# Design review of a minibinder for 6-carboxy-5,6,7,8-tetrahydropterin synthase

The target was bacterial 6-carboxy-5,6,7,8-tetrahydropterin synthase.

Target sequence: MFRITKEFHFSASHRLTTLPADHQCGRLHGHNYVVEVELSAATLNSHGFVRDYHELAPLKSYIDESFDHRHLNEVLGHDQVTAECLAKHFYDWCKDRLPETSAVRVSETPKTWAEYRP

Starting binder sequence: MSEEKKIKKLNEMFDFIKKLDDSDLKKETVFQAVDYAKKSGVKLTEEQKEIILKVAGEKGYKKLLNQ

Co-folded model of the target and the binder:
């Protein structure tokens, strides 16, 4: 099994409406996010790749144009805006376009990661 | 990237700054916005300079704007 990863970065705010308003995370809160996309394949293409990294450019454009310096609840049109929910959101987006997509990981802080792997 | 898109991005960064409660992320985003303006060749508006001063303080403002 061959595996590649690529990281993407953005800053955004969100509000976790399921938490009490006096909870720290229940207020409007901002993070520097890292999104790591994992692609996996049992065989390589004719160039020896799982997938050419340049083919991830649409994801970079999507993040830069729609997420960076935005409010996630508005971007997504709903309040499921945890790191876990974002990992699944980006997984679904990538899987529709890149069949080799095997996982997406999202970080809100340098020490914490949430992963979606179906 | 076109001059118009660069100005739009800079304006979006300052709109984001104004919405934040978190002082650390505000300051970080101000540094990013000033760096972006310098690298892109886009002039800061007077309103944007006022936001930089409010968030970064007088010492931070001078340091960021190379005064």
């Amino acid at each position: 099994m061959f595996r590649i990863t690529k990281e993407f970065h953005f800053s955004a705010s969100h509000r976790l409406t399921t938490l009490p308003a006096d909870h720290q995370c229940g207020r409007l809160h901002g993070h520097n996010y890292v999104v790591e996309v994992e692609l996996s394949a049992a065989t390589l293409n004719s160039h020896g790749f799982v997938r050419d990294y340049h083919e991830l450019a649409p994801l970079k454009s999507y993040i830069d144009e729609s997420f960076d310096h935005r409010h996630l609840n508005e971007v997504l049109g709903h309040d499921q805006v945890t790191a876990e929910c974002l990992a699944k959101h980006f997984y679904d987006w990538c899987k529709d376009r890149l069949p080799e997509t095997s996982a997406v990981r999202v970080s809100e802080t340098p020490k914490t990661w949430a992963e979606y792997r179906p | 990237m076109s001059e118009e898109k660069k100005i739009k991005k800079l304006n979006e960064m300052f709109d984001f700054i104004k919405k934040l409660d978190d002082s650390d992320l505000k300051k970080e985003t101000v540094f990013q916005a000033v760096d972006y303006a310098k690298k892109s060749g886009v002039k800061l508006t007077e309103e944007q300079k006022e936001i930089i001063l409010k968030v970064a303080g007088e010492k931070g403002y001078k340091k960021l704007l190379n005064q």

All structures and changes in binding were predicted by computation, and none was confirmed by measurement.

## Helix 1 and the target's Asp68–His71 loop

Trial 1, Glu12→Phe/Thr29→Leu, was predicted to be deleterious relative to the starting design, which remained the baseline. On binder helix 1, Glu12 had formed a salt bridge with target Arg70, while Thr29 on helix 2 only grazed target His69. Both replacements exchanged polar groups for hydrophobic ones, but the variant could not be placed reliably on the target, so its contacts were unknown.

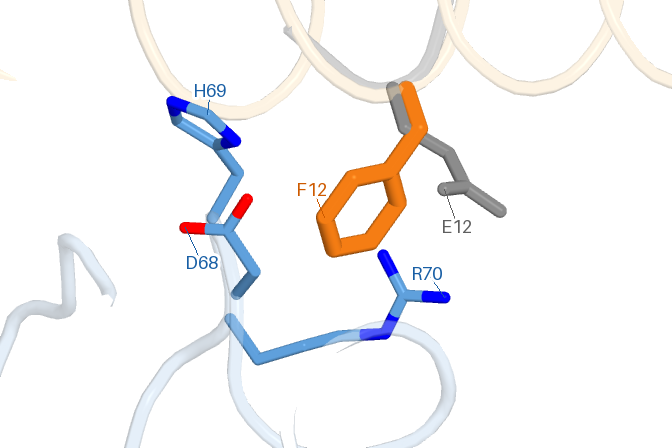
Glu12→Phe laid onto the earlier design's pose, with the old side chain in gray, the new one in orange, and target Asp68, His69 and Arg70 in blue. Each close-up shows one of several predicted models, with close polar atoms joined by dashes; some don't hold up in repeat predictions, and the text doesn't count them.

Trial 2, Glu12→Arg/Lys19→Met, was predicted to be strongly beneficial and became the baseline. In place of the salt bridge, binder Arg12 hydrogen-bonded to the backbone of target Asp64 and Asp68 and lay against His69 and Arg70. Farther along helix 1, Lys19 had only brushed target Leu28 and Glu74, whereas Met19 settled against Leu28 and His71.

The gain came although Arg12 sat near the like charge of target Arg70, and although binder Lys9 lost its salt bridge to target Asp68 and its hydrogen bond to His69. Backbone hydrogen bonds and added packing plausibly outweighed those costs, but neither replacement could be credited alone.

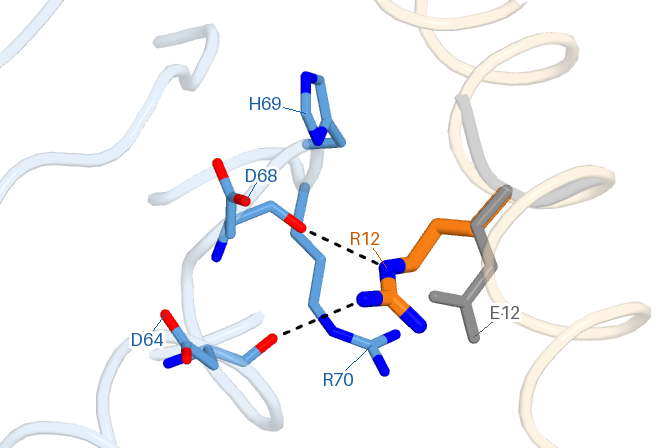
Glu12→Arg beside target Asp64, Asp68, His69 and Arg70.

In trial 3, Met19→Lys/Ala37→Gln was predicted to be deleterious and was dropped. The restored lysine gave up methionine's packing against target Leu28 and His71, keeping only a glancing contact with Leu28. Binder position 37, on helix 2, had no stable target contact in either form. Lost packing was therefore the likelier cause, though an effect of Gln37 on the binder itself remained possible.

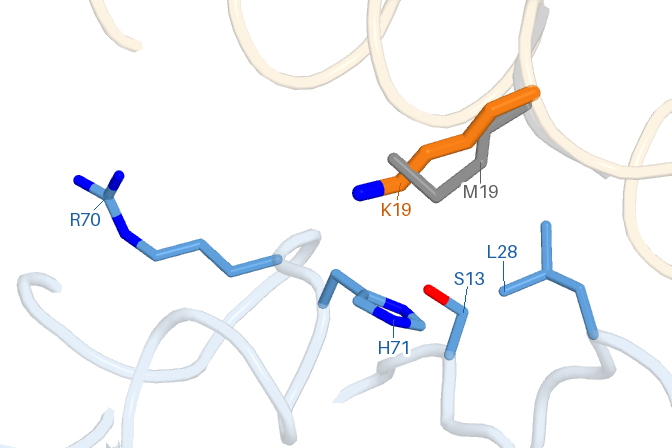
Met19→Lys with target Ser13, Leu28, Arg70 and His71.

## The target strands at Ser11–Ser13 and His29–Asn32

Trial 4 combined Phe16→Ser/Leu25→Phe, and the prediction was strongly deleterious. In the baseline, Phe16 on helix 1 covered target Ser11, Ala12, Ser13 and His69, while Leu25 on helix 2 rested on target Gly30 and His31. The variant had no dependable binding pose and was discarded. Serine probably could not fill the space left by the aromatic ring, although the extra bulk at binder position 25 may also have mattered.

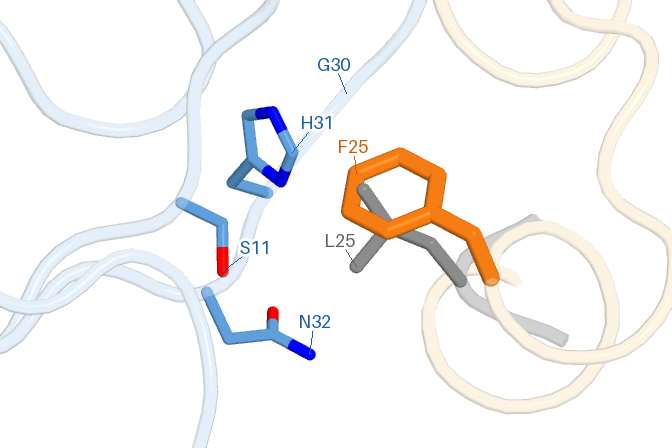
Leu25→Phe near target Ser11, Gly30, His31 and Asn32.

Phe16→Leu/Leu20→Ile, in trial 5, was predicted to be strongly deleterious and was not kept. Binder Leu20, in the loop between the helices, had made only marginal contact with target Ser13 and Gly30. No reliable pose emerged to show the new contacts. Because leucine preserved the hydrophobic character of position 16, the result suggested that phenylalanine's broad, flat face mattered, but branching near the backbone at Ile20 could also have disturbed the loop.

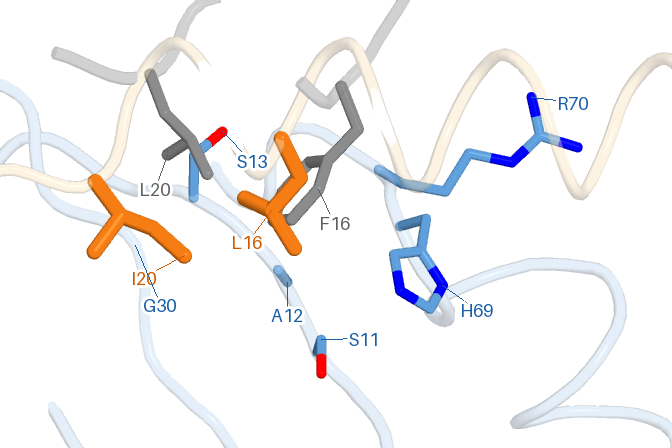
Phe16→Leu/Leu20→Ile with target Ser11, Ala12, Ser13, Gly30, His69 and Arg70.

Trial 6 introduced Glu28→Gln/Gln32→Glu on helix 2, a pair predicted to be beneficial and carried into the baseline. Binder Gln28 kept the hydrogen bond that glutamate had made to target Asn32, and binder position 32 still only skimmed target His69. In effect, a negative charge moved one helical turn, leaving a neutral amide able both to donate and to accept hydrogen bonds. The unchanged contacts did not explain the gain.

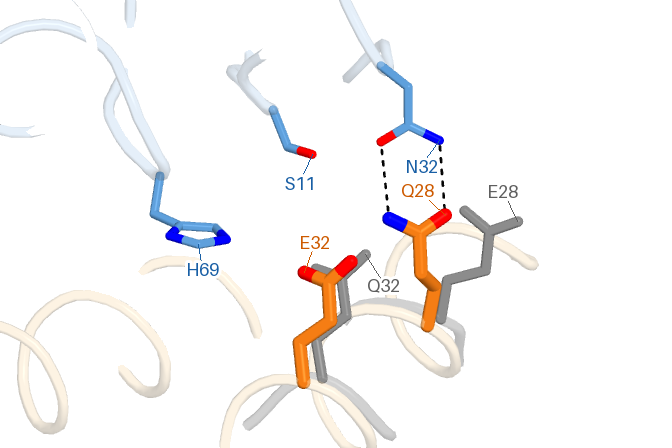
Glu28→Gln/Gln32→Glu beside target Ser11, Asn32 and His69.

For trial 7, Leu25→Phe/Lys27→Leu, the predicted effect was deleterious, so the baseline stood. Binder Phe25 reached target Asn32 as well as Gly30 and His31, while position 27 made no steady contact before or after. Elsewhere, binder Glu32 gained a hydrogen bond to target His69, but Phe16 lost its packing against target Ser11. The larger ring may have shifted the binder's seating, so that the added contacts did not amount to a better fit.

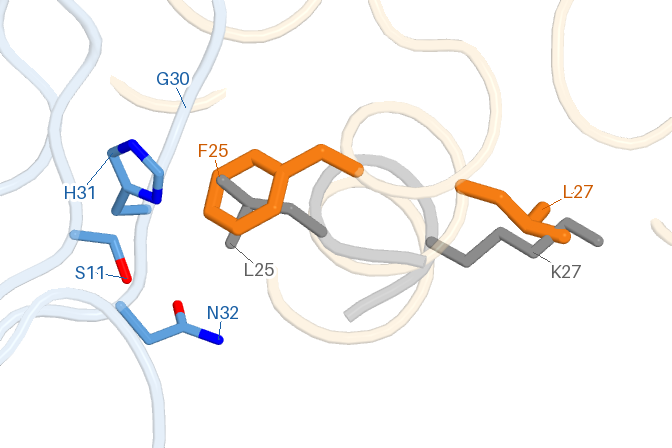
Leu25→Phe/Lys27→Leu with target Ser11, Gly30, His31 and Asn32.

Trial 8, Leu25→Thr/Glu32→Lys, was predicted to be strongly deleterious and was set aside. The smaller, more polar Thr25 retained target Gly30 but lost His31. Binder Lys32 formed hydrogen bonds to target Ser11 and Asn32, and binder Asp22 came to rest on target His29. These additions may have failed to compensate for leucine's hydrophobic coverage, or the charge reversal may have carried its own cost.

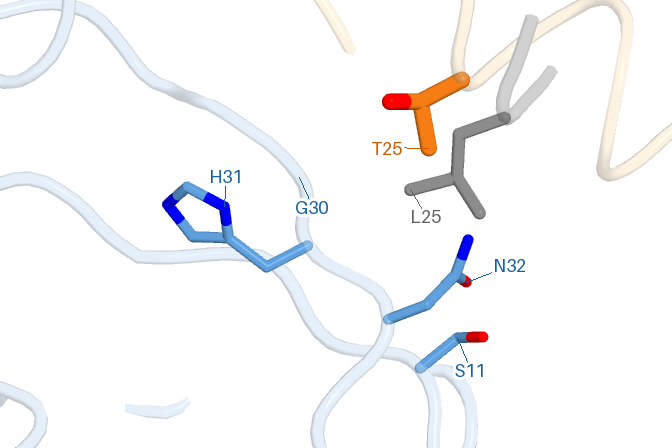
Leu25→Thr near target Ser11, Gly30, His31 and Asn32.

## Both helices around target His69 and Asn32

In trial 9, Arg12→Tyr/Glu32→Val was predicted to be strongly deleterious, leaving the baseline unchanged. Tyrosine removed the flexible, charged side chain that had bonded to the backbone of target Asp64 and Asp68. Valine put a residue less suited to helices where glutamate had lightly touched target His69. Either could have hurt, and the variant's placement was too uncertain to tell.

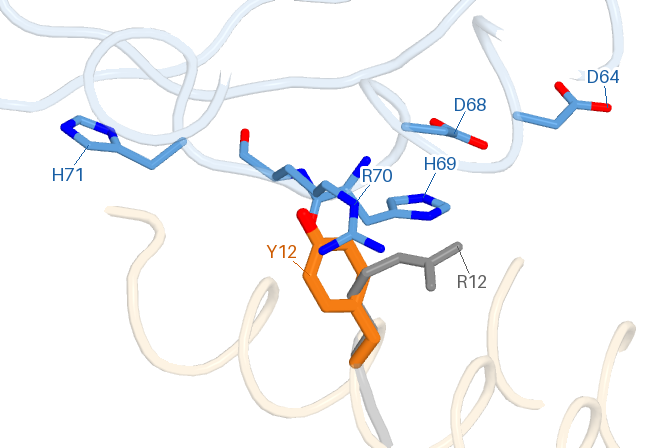
Arg12→Tyr laid onto the earlier design's pose, with target Asp64, Asp68, His69, Arg70 and His71.

Trial 10 tested Met13→Thr/Glu32→Asn, which was predicted to be strongly deleterious and was not retained. Binder Met13 had packed against target His69, with Glu32 at the fringe of the same residue. No trustworthy pose was obtained. Threonine may have been too short to replace methionine's packing, and both new residues generally favor helices less than those they replaced.

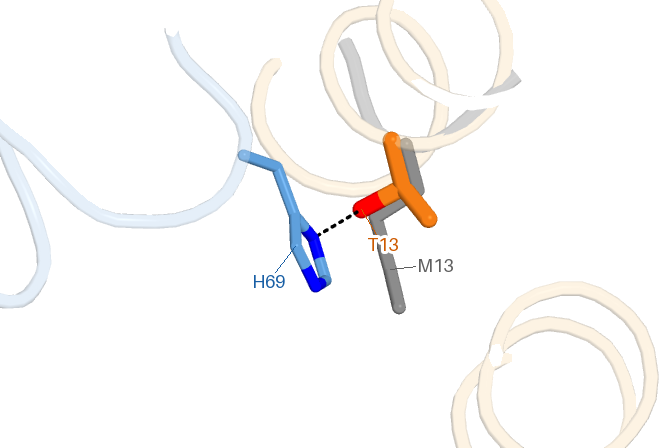
Met13→Thr beside target His69.

Leu25→Phe/Gln28→Pro, in trial 11, was predicted to be deleterious and was dropped. Binder Pro28 lost the hydrogen bond to target Asn32 and, lacking a backbone amide hydrogen, may have strained helix 2. As in trial 7, Phe25 spread onto target Asn32, binder Glu32 bonded to target His69, and Phe16 lost target Ser11, this time gaining Arg70. The repeated pattern suggested that Phe25 drove the rearrangement.

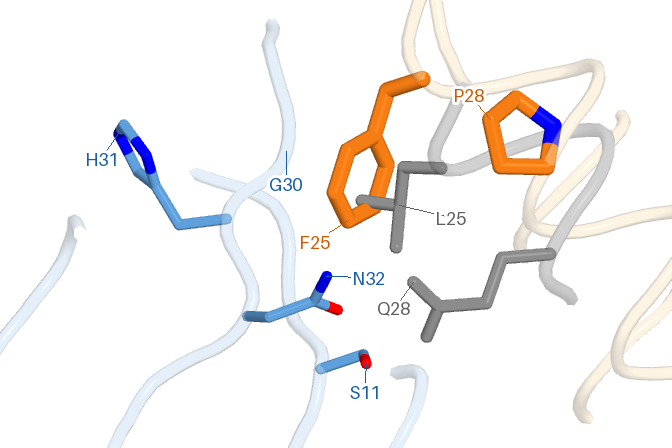
Leu25→Phe/Gln28→Pro with target Ser11, Gly30, His31 and Asn32.

## The binder's periphery and the edge near target Leu28

Trial 12, Glu3→Arg/Tyr36→Phe, was predicted to be beneficial, and both replacements entered the baseline. Neither position 3 on helix 1 nor position 36 on helix 2 held a persistent target contact before or after. The pair raised the binder's net charge and removed a hydroxyl group, but the contacts offered no explanation for the outcome.

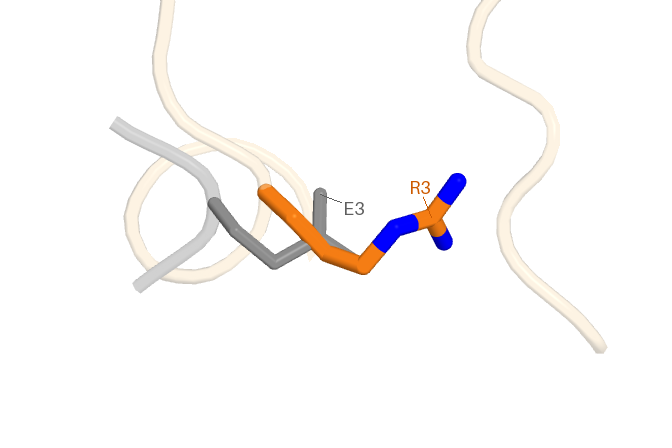
Glu3→Arg, with no target residue close enough to be drawn.

With Met19→Thr/Asp21→Leu in trial 13, the prediction was deleterious, and the baseline was kept. Binder Thr19 only grazed target Leu28, where methionine had nestled against both Leu28 and His71. In the binder's loop, Leu21 remained as peripheral to target Leu28 as aspartate had been. Together with trial 3, this suggested that position 19 needed both reach and a nonpolar tip.

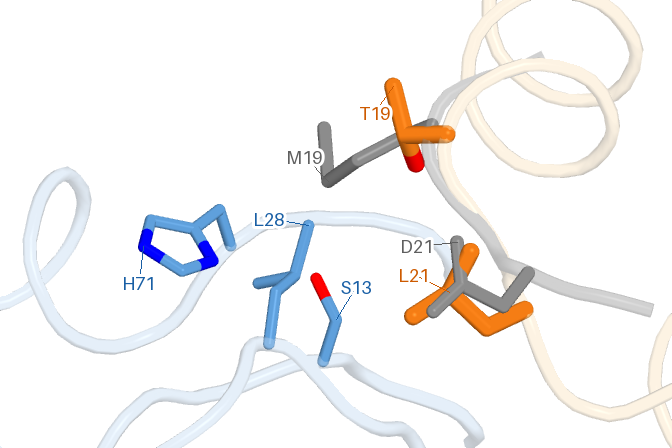
Met19→Thr/Asp21→Leu near target Ser13, Leu28 and His71.

## Contacts across the target's loops and strands

Trial 14, Arg12→Glu/Met13→Gln, was predicted to be strongly deleterious and was rejected. Binder Glu12 recovered its salt bridge with target Arg70, and Lys9 regained its bonds to target Asp68 and His69. Lost were arginine's hydrogen bond to the target Asp68 backbone and its packing against His69 and Arg70. Binder Gln13 still lay against His69, though with a more polar side chain. As in trial 2, the design with the salt bridges fared worse, perhaps because such pairs gain little when they compete with water.

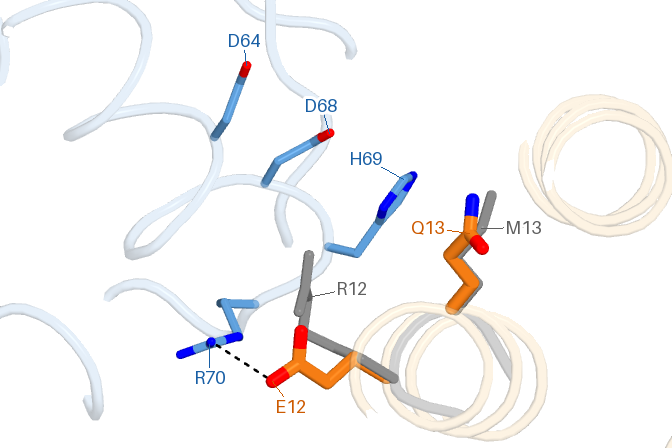
Arg12→Glu/Met13→Gln with target Asp64, Asp68, His69 and Arg70.

In trial 15, Met19→Lys/Gln28→Phe was predicted to be strongly deleterious and was not adopted. Binder Lys19 again lost target His71 and scarcely reached Leu28. Binder Phe28 leaned on target Asn32 but could not reproduce glutamine's hydrogen bond, while binder Glu32 gained one to target His69. The penalty exceeded that of trial 3, consistent with an added cost at binder position 28, although the baselines differed.

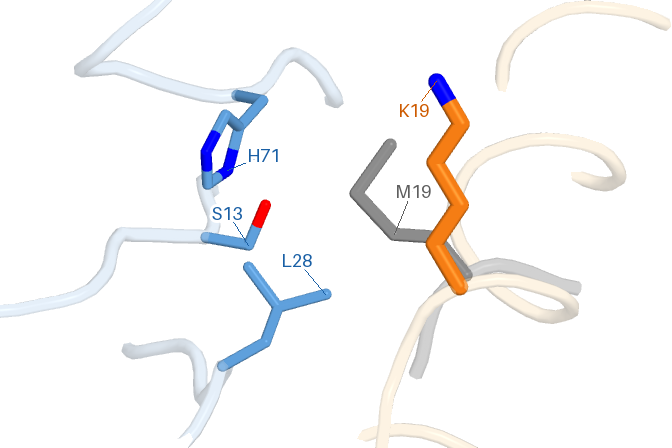
Met19→Lys beside target Ser13, Leu28 and His71.

Trial 16 paired Arg12→Ser/Leu25→Tyr and was predicted to be strongly deleterious, so neither replacement was kept. The variant could not be positioned with confidence. Serine probably lacked the reach to engage target Asp68, His69 and Arg70 as arginine had, and tyrosine may have been too bulky for leucine's place on target Gly30 and His31.

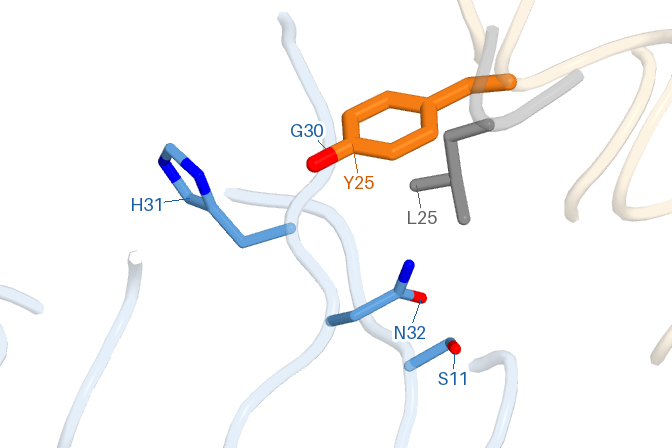
Leu25→Tyr with target Ser11, Gly30, His31 and Asn32.

## The whole interface

The best design was the baseline from trial 12, carrying Glu3→Arg/Glu12→Arg/Lys19→Met/Glu28→Gln/Gln32→Glu/Tyr36→Phe. Together these replacements were predicted to be strongly beneficial relative to the start, and the interface was modelled with confidence.

Final binder sequence: MSREKKIKKLNRMFDFIKMLDDSDLKKQTVFEAVDFAKKSGVKLTEEQKEIILKVAGEKGYKKLLNQ

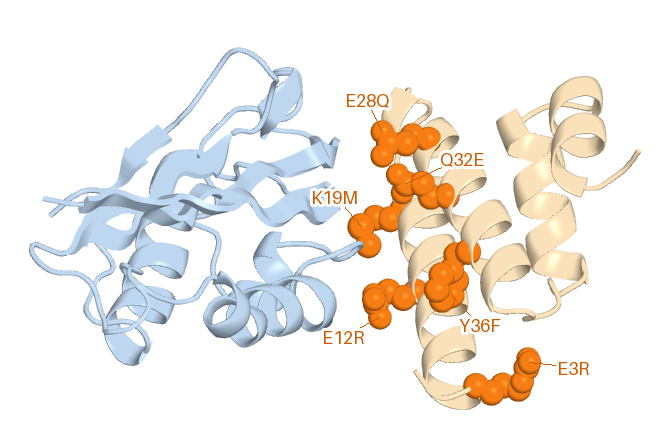
The whole final complex, with the target in pale blue, the binder in pale orange, and side chains that differ from the start as orange spheres.

On binder helix 1, the predictions favored long or broad side chains. These were arginine at 12 to bond to the target Asp68 backbone and lie along His69 and Arg70, methionine at 13 against His69, phenylalanine at 16 across Ser11–Ser13 and His69, and methionine at 19 against Leu28 and His71. On helix 2, they favored a medium-sized aliphatic residue, leucine, at 25 over target Gly30 and His31, and a hydrogen-bonding glutamine at 28 facing target Asn32, accompanied by binder Glu32. Binder Arg3 and Phe36 were favored as a pair without any evident role in the contacts.

The predictions disfavored variants that shrank positions 13 or 16, put lysine or threonine at 19, made 25 aromatic or small and polar, or removed the hydrogen bond at 28. They also disfavored those with an aromatic residue, serine or glutamate at 12, even though glutamate complemented the charge of target Arg70. Because every trial changed two residues, each single-position preference remained an inference, best supported where it recurred with different partners, as at binder positions 12, 19 and 25.